# A minibinder on a Streptomyces aminotransferase

The binder covers a largely hydrophobic surface of a pyridoxal phosphate-dependent aminotransferase from Streptomyces. Its first helix lies against leucines and phenylalanines from the target's helices, while its third reaches across a neighboring strand. None of these binders has been made or tested, and all structures and binding effects are computed.

Target sequence: MAAAAHRAVLSSGALARPPQAGRHLYADLGPLRSRLAELDVTDSMELEEYLTDRLGAPTPGGHRFGDELGALRVRLGTGPLLGATPEEQRESLTAAEPLALPHVERALTTFAAAFGELR

Starting binder: HGFEFSPSQFKLFRALARVVFGVDDPEVVERIADAYLEESGPETPEEALDEALQAIMEYALREARRQ

Modelled complex:
Amino acid sequence: MAAAAHRAVLSSGALARPPQAGRHLYADLGPLRSRLAELDVTDSMELEEYLTDRLGAPTPGGHRFGDELGALRVRLGTGPLLGATPEEQRESLTAAEPLALPHVERALTTFAAAFGELR
Amino acid sequence: HGFEFSPSQFKLFRALARVVFGVDDPEVVERIADAYLEESGPETPEEALDEALQAIMEYALREARRQ
């Protein structure tokens, strides 16, 4: 199972997003269902609220895109991983030492806290 | 061959893979990113990062899925 799905992602252009398509991932948190339930997060509406609060950025649940509420999917923005503003995001990709940038450290801390709680 | 991260960009990508998706094995991270970027052909670092993160996410979800 894992190898076939892994190969499909690696070889399929259908899962690749359009290059300028808003800079998002469509994340399936279904494998984390048990841990999310311990946090009282059991559907994509609750997941949207939980992650939006923790990440400080709009994180729409999959129900807005036609998924069932129980699918536990969200649209995760990739820009906020690099910084709060377009200028910071560009700097993160051009700096000689991006991990030394204060805004990169803040972004990594925010995401590590949010996703670390779910692991 | 396709897009290739600079050393600085790759360090950033590894950090993101670790903190967001829990994928910390540098050999796995590099192999997945190289394979996906060679096939997809991104034109900018932003596109490359998004595509590489997508690949890591799918890998992480497969590893987390129970049999």

Each variant is built on the best design so far and compared with it. Mutations always refer to the binder.

## Helix 1 and the target's helices

K11Q replaces a lysine that only grazes the target's Leu99. The mutation is predicted to stabilize the complex and is carried forward. Gln11 touches Leu99 just as lightly, so the contacts do not explain the gain.

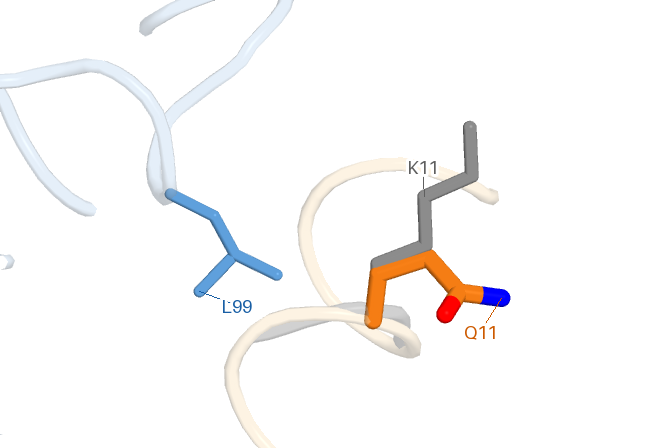
K11Q beside target Leu99, with the old side chain gray, the new one orange and target residues blue. Here and below, any dashes link polar atoms that lie close in one sampled model; the text counts only contacts that most of the models share.

V19R/V20Q changes two valines whose backbones hydrogen-bond to target Arg119. Val19 packs against the target's Phe111 and Ala112, and Val20 against Phe111 and Phe115. By the model, this variant is far less likely to bind. It has no reliable placement, probably because long polar side chains make poor partners for an aromatic patch.

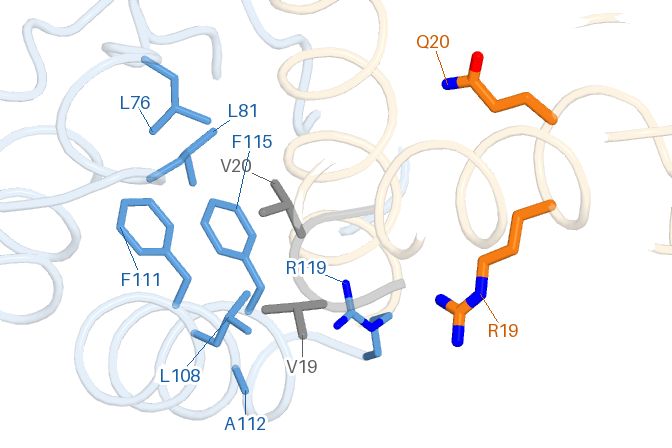
V19R/V20Q overlaid on the earlier pose, near target Phe111, Ala112, Phe115 and Arg119.

## Helix 3 and the surface from Arg23 to Leu93

In P45L/D50M/R65K, the original Pro45 rests on target Leu93, Asp50 forms a salt bridge with target Arg23 and a hydrogen bond with Thr78, and Arg65 pairs with target Asp28. Affinity is expected to fall sharply. No convincing pose emerges. Methionine cannot reproduce the aspartate's polar interactions, but any of the three mutations could contribute.

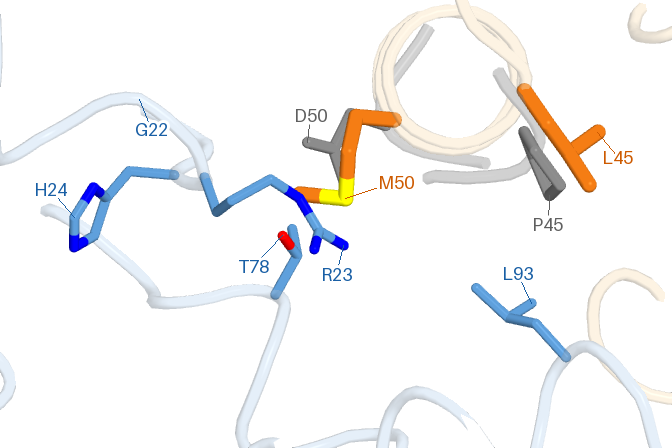
P45L and D50M overlaid on the earlier pose, near target Arg23, Thr78 and Leu93.

E46L removes a glutamate lying against the target's Arg23 and Leu93. The variant is far inferior by the score. The binder shifts, Leu46 meets target Gly79, and the binder loses both Asp50's salt bridge to Arg23 and Leu12's contact with Pro98. The glutamate may help position helix 3 beside this positively charged part of the target.

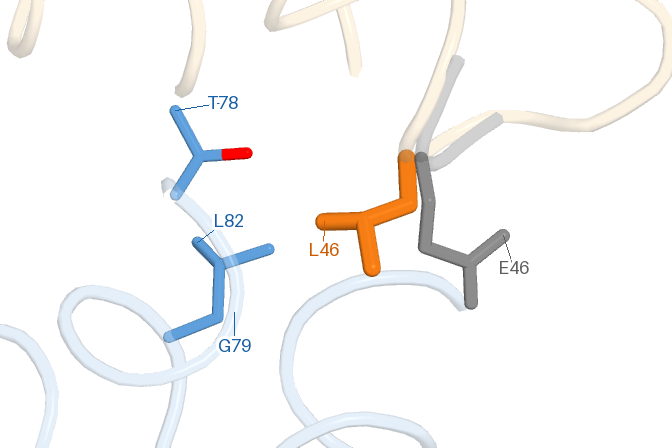
E46L near target Thr78, Gly79 and Leu82, with the old binder overlaid on the new pose.

S8V/L49W/L53W alters Ser8, which hydrogen-bonds to the backbone of target Ala96 and touches Pro98, along with Leu49 and Leu53, which contact target Leu82 and Leu25 respectively. The combination is predicted to destabilize the complex severely. The model cannot place the binder with confidence. Two tryptophans may be too bulky here, though their effect cannot be separated from the valine's.

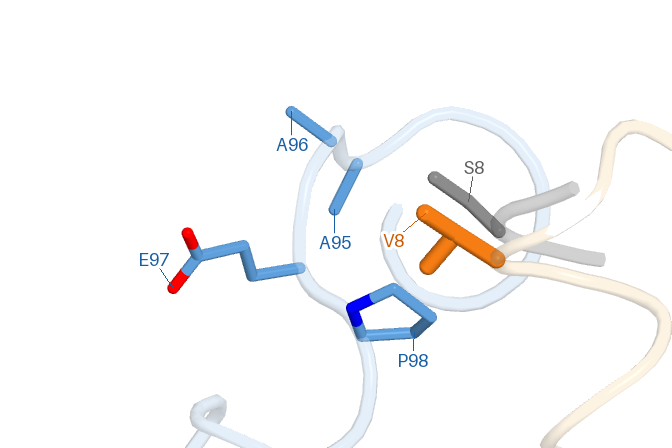
S8V overlaid on the earlier pose, near target Ala95, Ala96 and Pro98.

L53V shortens the leucine that sits on target Leu25. This is expected to reduce affinity greatly. Val53 touches the target's Leu25, Thr78 and Leu81, but the binder moves, pulling its Phe21 off Leu25 and its Ala15 off Leu108. Leucine probably sets the spacing better than the shorter, beta-branched valine, which is also less at home in a helix.

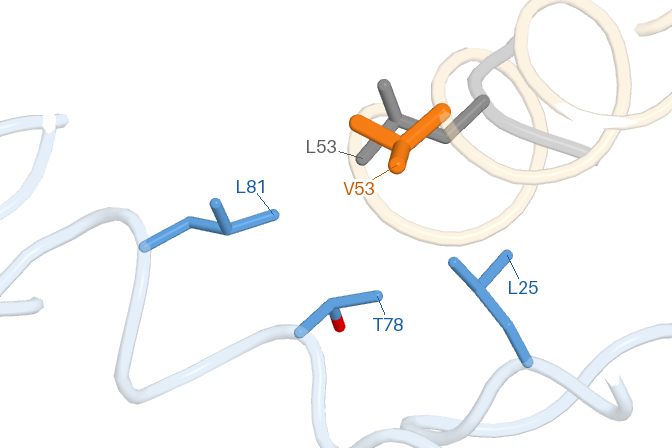
L53V among target Leu25, Thr78 and Leu81.

E46L/Q54E changes Glu46, next to target Arg23 and Leu93, together with Gln54, which rests on target Leu25. The model makes this variant much less likely to bind. Leu46 keeps both neighbors and Glu54 only brushes Leu25, while the pose shifts and the binder's Asp50 again loses its salt bridge. E46L did comparable harm alone, so it could account for the result.

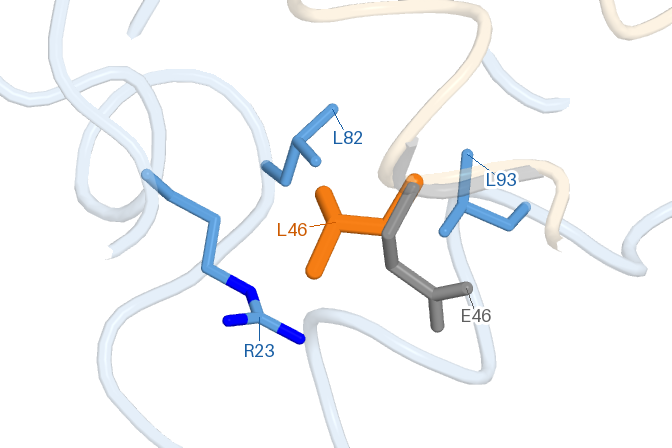
E46L near target Arg23, Leu82 and Leu93, with the old binder overlaid on the new pose.

## The hydrophobic center and its rim

Q9A/L16W/E46P replaces Gln9, which hydrogen-bonds to the backbone of target Leu93; Leu16, nestled against target Leu81 and Leu108; and Glu46, beside target Arg23 and Leu93. By the score, the result is far inferior. It yields no dependable pose. Alanine cannot make the side-chain hydrogen bond, tryptophan may crowd the center, and proline removes the acidic group, so several causes are plausible.

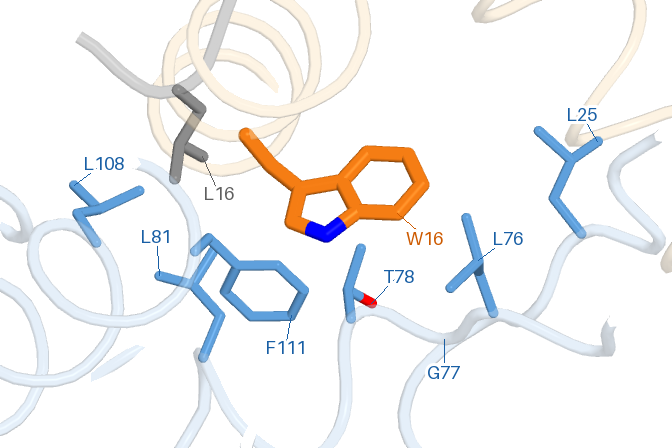
L16W near target Leu25, Leu81, Leu108 and Phe111.

S8G/Q54E removes the serine side chain at the target's Ala96 and Pro98 and changes the glutamine on target Leu25. The pair is expected to enhance affinity, and both mutations are kept. Gly8 makes only faint contact with Ala96 and Pro98, while Glu54 lies against target His6. The serine's hydrogen bond appears dispensable, and a negative charge may suit the neighborhood of target Arg7, but neither mutation is tested alone.

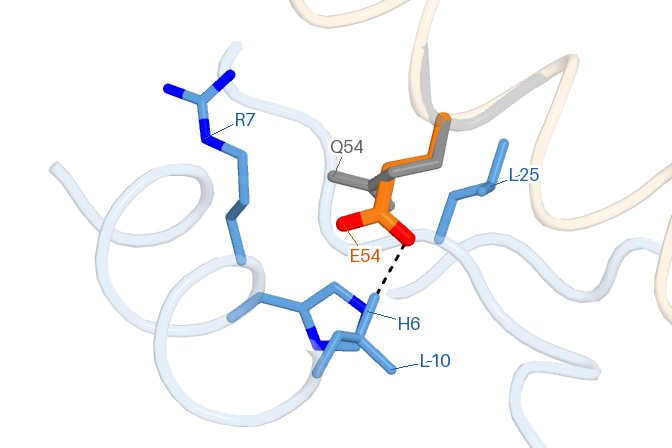
Q54E near target His6, Arg7, Leu10 and Leu25, with the old binder overlaid on the new pose.

E38A/E46L/A48G combines the change at Glu46, the neighbor of target Arg23 and Leu93, with changes at two positions lacking steady target contact. Strong destabilization of the complex is predicted. Leu46 hardly reaches target Leu82 and Leu93, and the shifted binder loses Pro45's contact with Leu93 and Arg65's salt bridge to Asp28. E46L is again a likely cause, and glycine may also loosen helix 3.

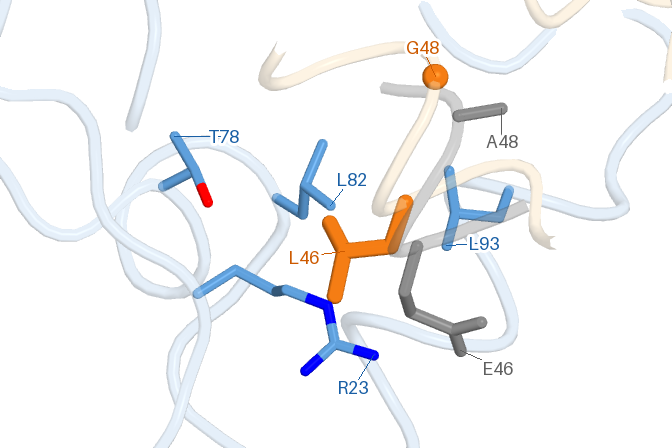
E46L and A48G near target Arg23, Thr78, Leu82 and Leu93.

E54V/E58R replaces Glu54, on target His6, and Glu58, which has no lasting partner on the target. Binding becomes much less likely, by the model. Val54 contacts target Leu25 and Arg58 finds no steady partner. As the binder moves, its Val19 loses hold of Ala112 and Arg119. Exchanging two negative charges for one positive charge may be unfavorable near target Arg7.

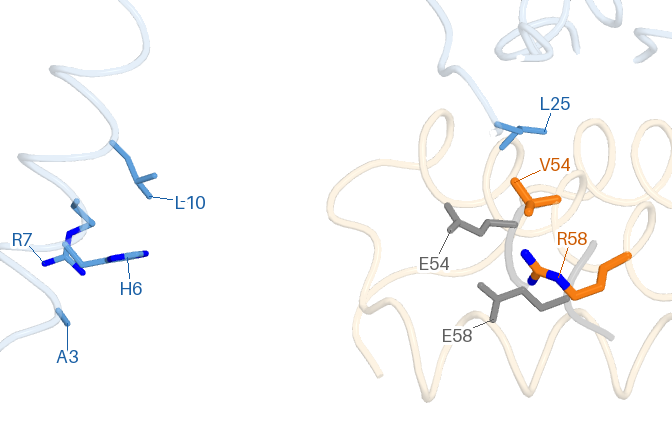
E54V/E58R near target His6, Arg7, Leu10 and Leu25.

## Helix 2, the loops and the outer edges

E38A alone trims a helix 2 glutamate with no steady target contact. The score is essentially unchanged, and the mutation is not kept. Ala38 also stays clear of the target, which suggests that it contributed little to the loss seen with E38A/E46L/A48G.

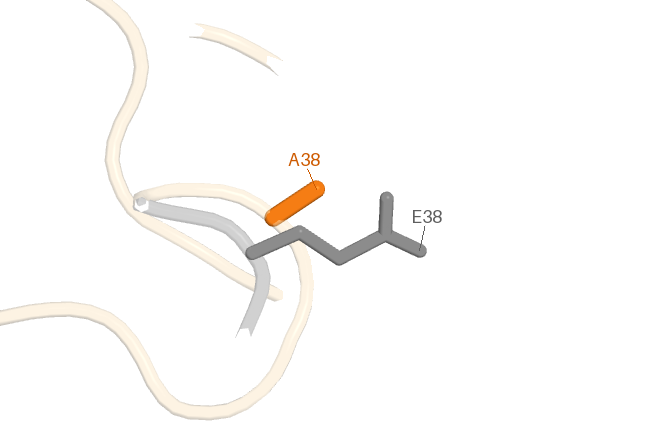
E38A, with no target residue close enough to be drawn.

Q11V/G22W/P45I changes Gln11 and the loop residue Gly22, which skim target Leu99 and Arg119 respectively, and Pro45, on target Leu93. A large reduction in affinity is expected. Val11 packs on Leu99, Ile45 on Leu93, and Trp22 on target Leu32, Phe115 and Arg119. However, the pose shifts, breaking the binder's links from Val20 to Arg119, Asp50 to Arg23 and Met57 to Leu25. The added bulk seems to come at the expense of the existing fit.

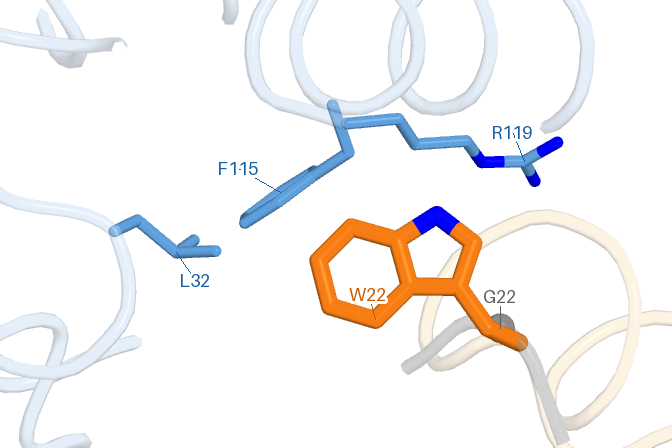
G22W near target Leu32, Phe115 and Arg119.

Q9I/E43Q/A64Y alters Gln9, hydrogen-bonded to the backbone of target Leu93; Glu43, a loop residue without steady contact; and Ala64, against target Pro31. This variant is far inferior by the score. Ile9 touches Leu93 without the hydrogen bond, Gln43 grazes target Leu15, and Tyr64 stays on Pro31. The binder shifts and its Leu12 leaves Ser92 and Pro98, perhaps because Gln9 no longer anchors helix 1, though the tyrosine could also displace it.

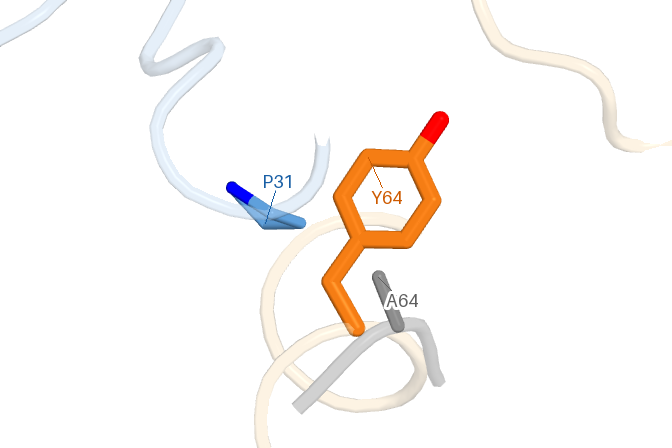
A64Y beside target Pro31.

## Around target Leu25 and Leu82

L49W/E54Y puts aromatic rings in place of Leu49, on target Leu82, and Glu54, on target His6. It is predicted to destabilize the complex greatly. Trp49 reaches Leu82 and Leu93, while Tyr54 contacts target Arg17 and Leu25 and hydrogen-bonds to the His24 backbone. The binder is displaced, separating its Phe21 from Leu25, Met57 from Tyr26 and Ala64 from Pro31. The rings probably need more room than the original pose offers.

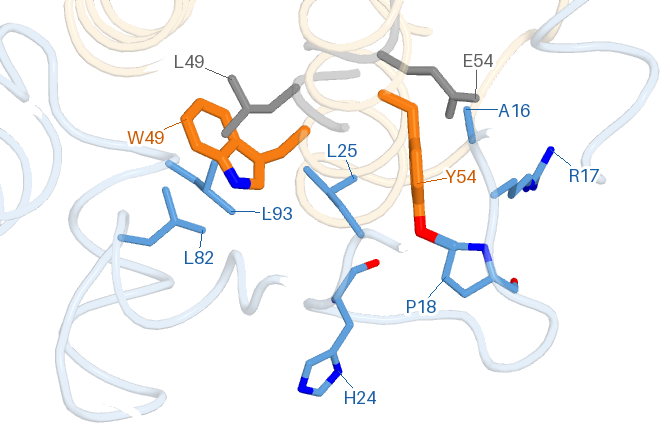
L49W/E54Y near target Arg17, His24, Leu25, Leu82 and Leu93.

Y36R/D50E/I56V changes Tyr36 and Ile56, neither in steady contact at this stage, and Asp50, the partner of target Arg23 and Thr78. The model finds this variant more likely to bind, and all three mutations are carried forward. Glu50 packs against Arg23 and Leu25 without the old salt bridge or hydrogen bond, and the binder's Glu46 leaves Arg23. Val56 has no steady contact, and Arg36 sits near the like charge of target Arg7. Glutamate's longer reach may help, but the contacts do not clearly explain the gain.

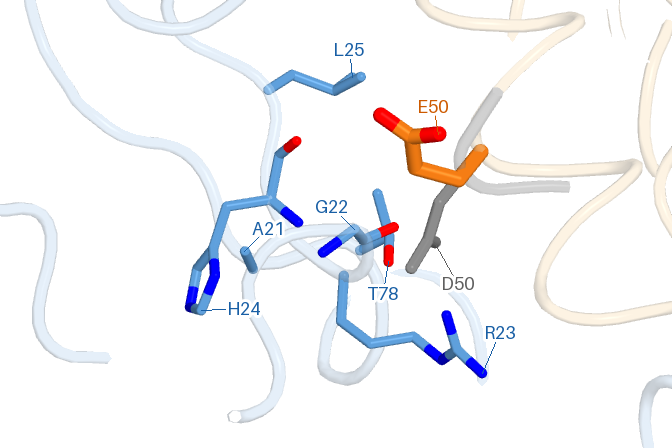
D50E near target Arg23, His24, Leu25 and Thr78.

L12M replaces the leucine seated among the target's Leu82, Ser92 and Pro98. The mutation is expected to reduce affinity and is dropped. Met12 contacts Pro98 and Leu99 instead, and the binder's Pro45 loses Leu93. Branched leucine probably fills this hollow better than the slender, flexible methionine.

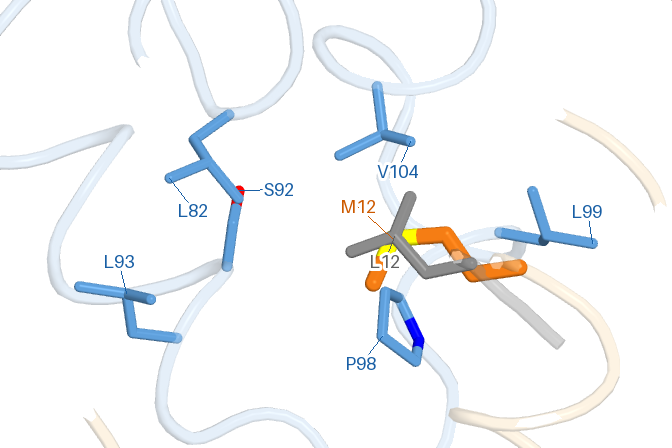
L12M among target Leu82, Ser92, Pro98 and Leu99.

## The interface as a whole

The best design overall carries S8G/K11Q/Y36R/D50E/Q54E/I56V. It is far superior to the starting binder by the score, and its interface is predicted with confidence. In this complex, the binder's Glu54 forms a salt bridge with target Arg7 and touches Leu25.

Final binder: HGFEFSPGQFQLFRALARVVFGVDDPEVVERIADARLEESGPETPEEALEEALEAVMEYALREARRQ

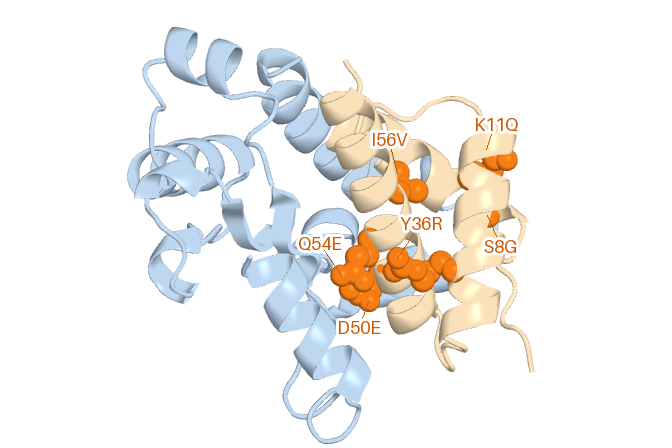
The final complex, with the target pale blue, the binder pale orange and side chains that differ from the start as orange spheres.

The predictions favor moderately sized aliphatic side chains at the center. On helix 1, that means leucines at 12 and 16 against the target's Leu81, Leu82, Pro98 and Leu108, and valines at 19 and 20 against Phe111, Ala112 and Phe115, with their backbones bonded to Arg119. On helix 3, Leu49 covers target Leu82, while Leu53 and Met57 join the binder's Phe21 around target Leu25.

At the rim, the favored binder has Gln9 bonding to the target backbone, glutamates at 46, 50 and 54, and Arg65 opposite target Asp28. It can do without the Ser8 hydrogen bond and the original salt bridge at position 50.

Single mutations argue most directly against leucine at 46, valine at 53 and methionine at 12. Combined mutations also caution against long polar residues at 19 and 20 and large aromatic additions. In these predictions, new contacts are seldom worthwhile when they pull the binder away from its established ones.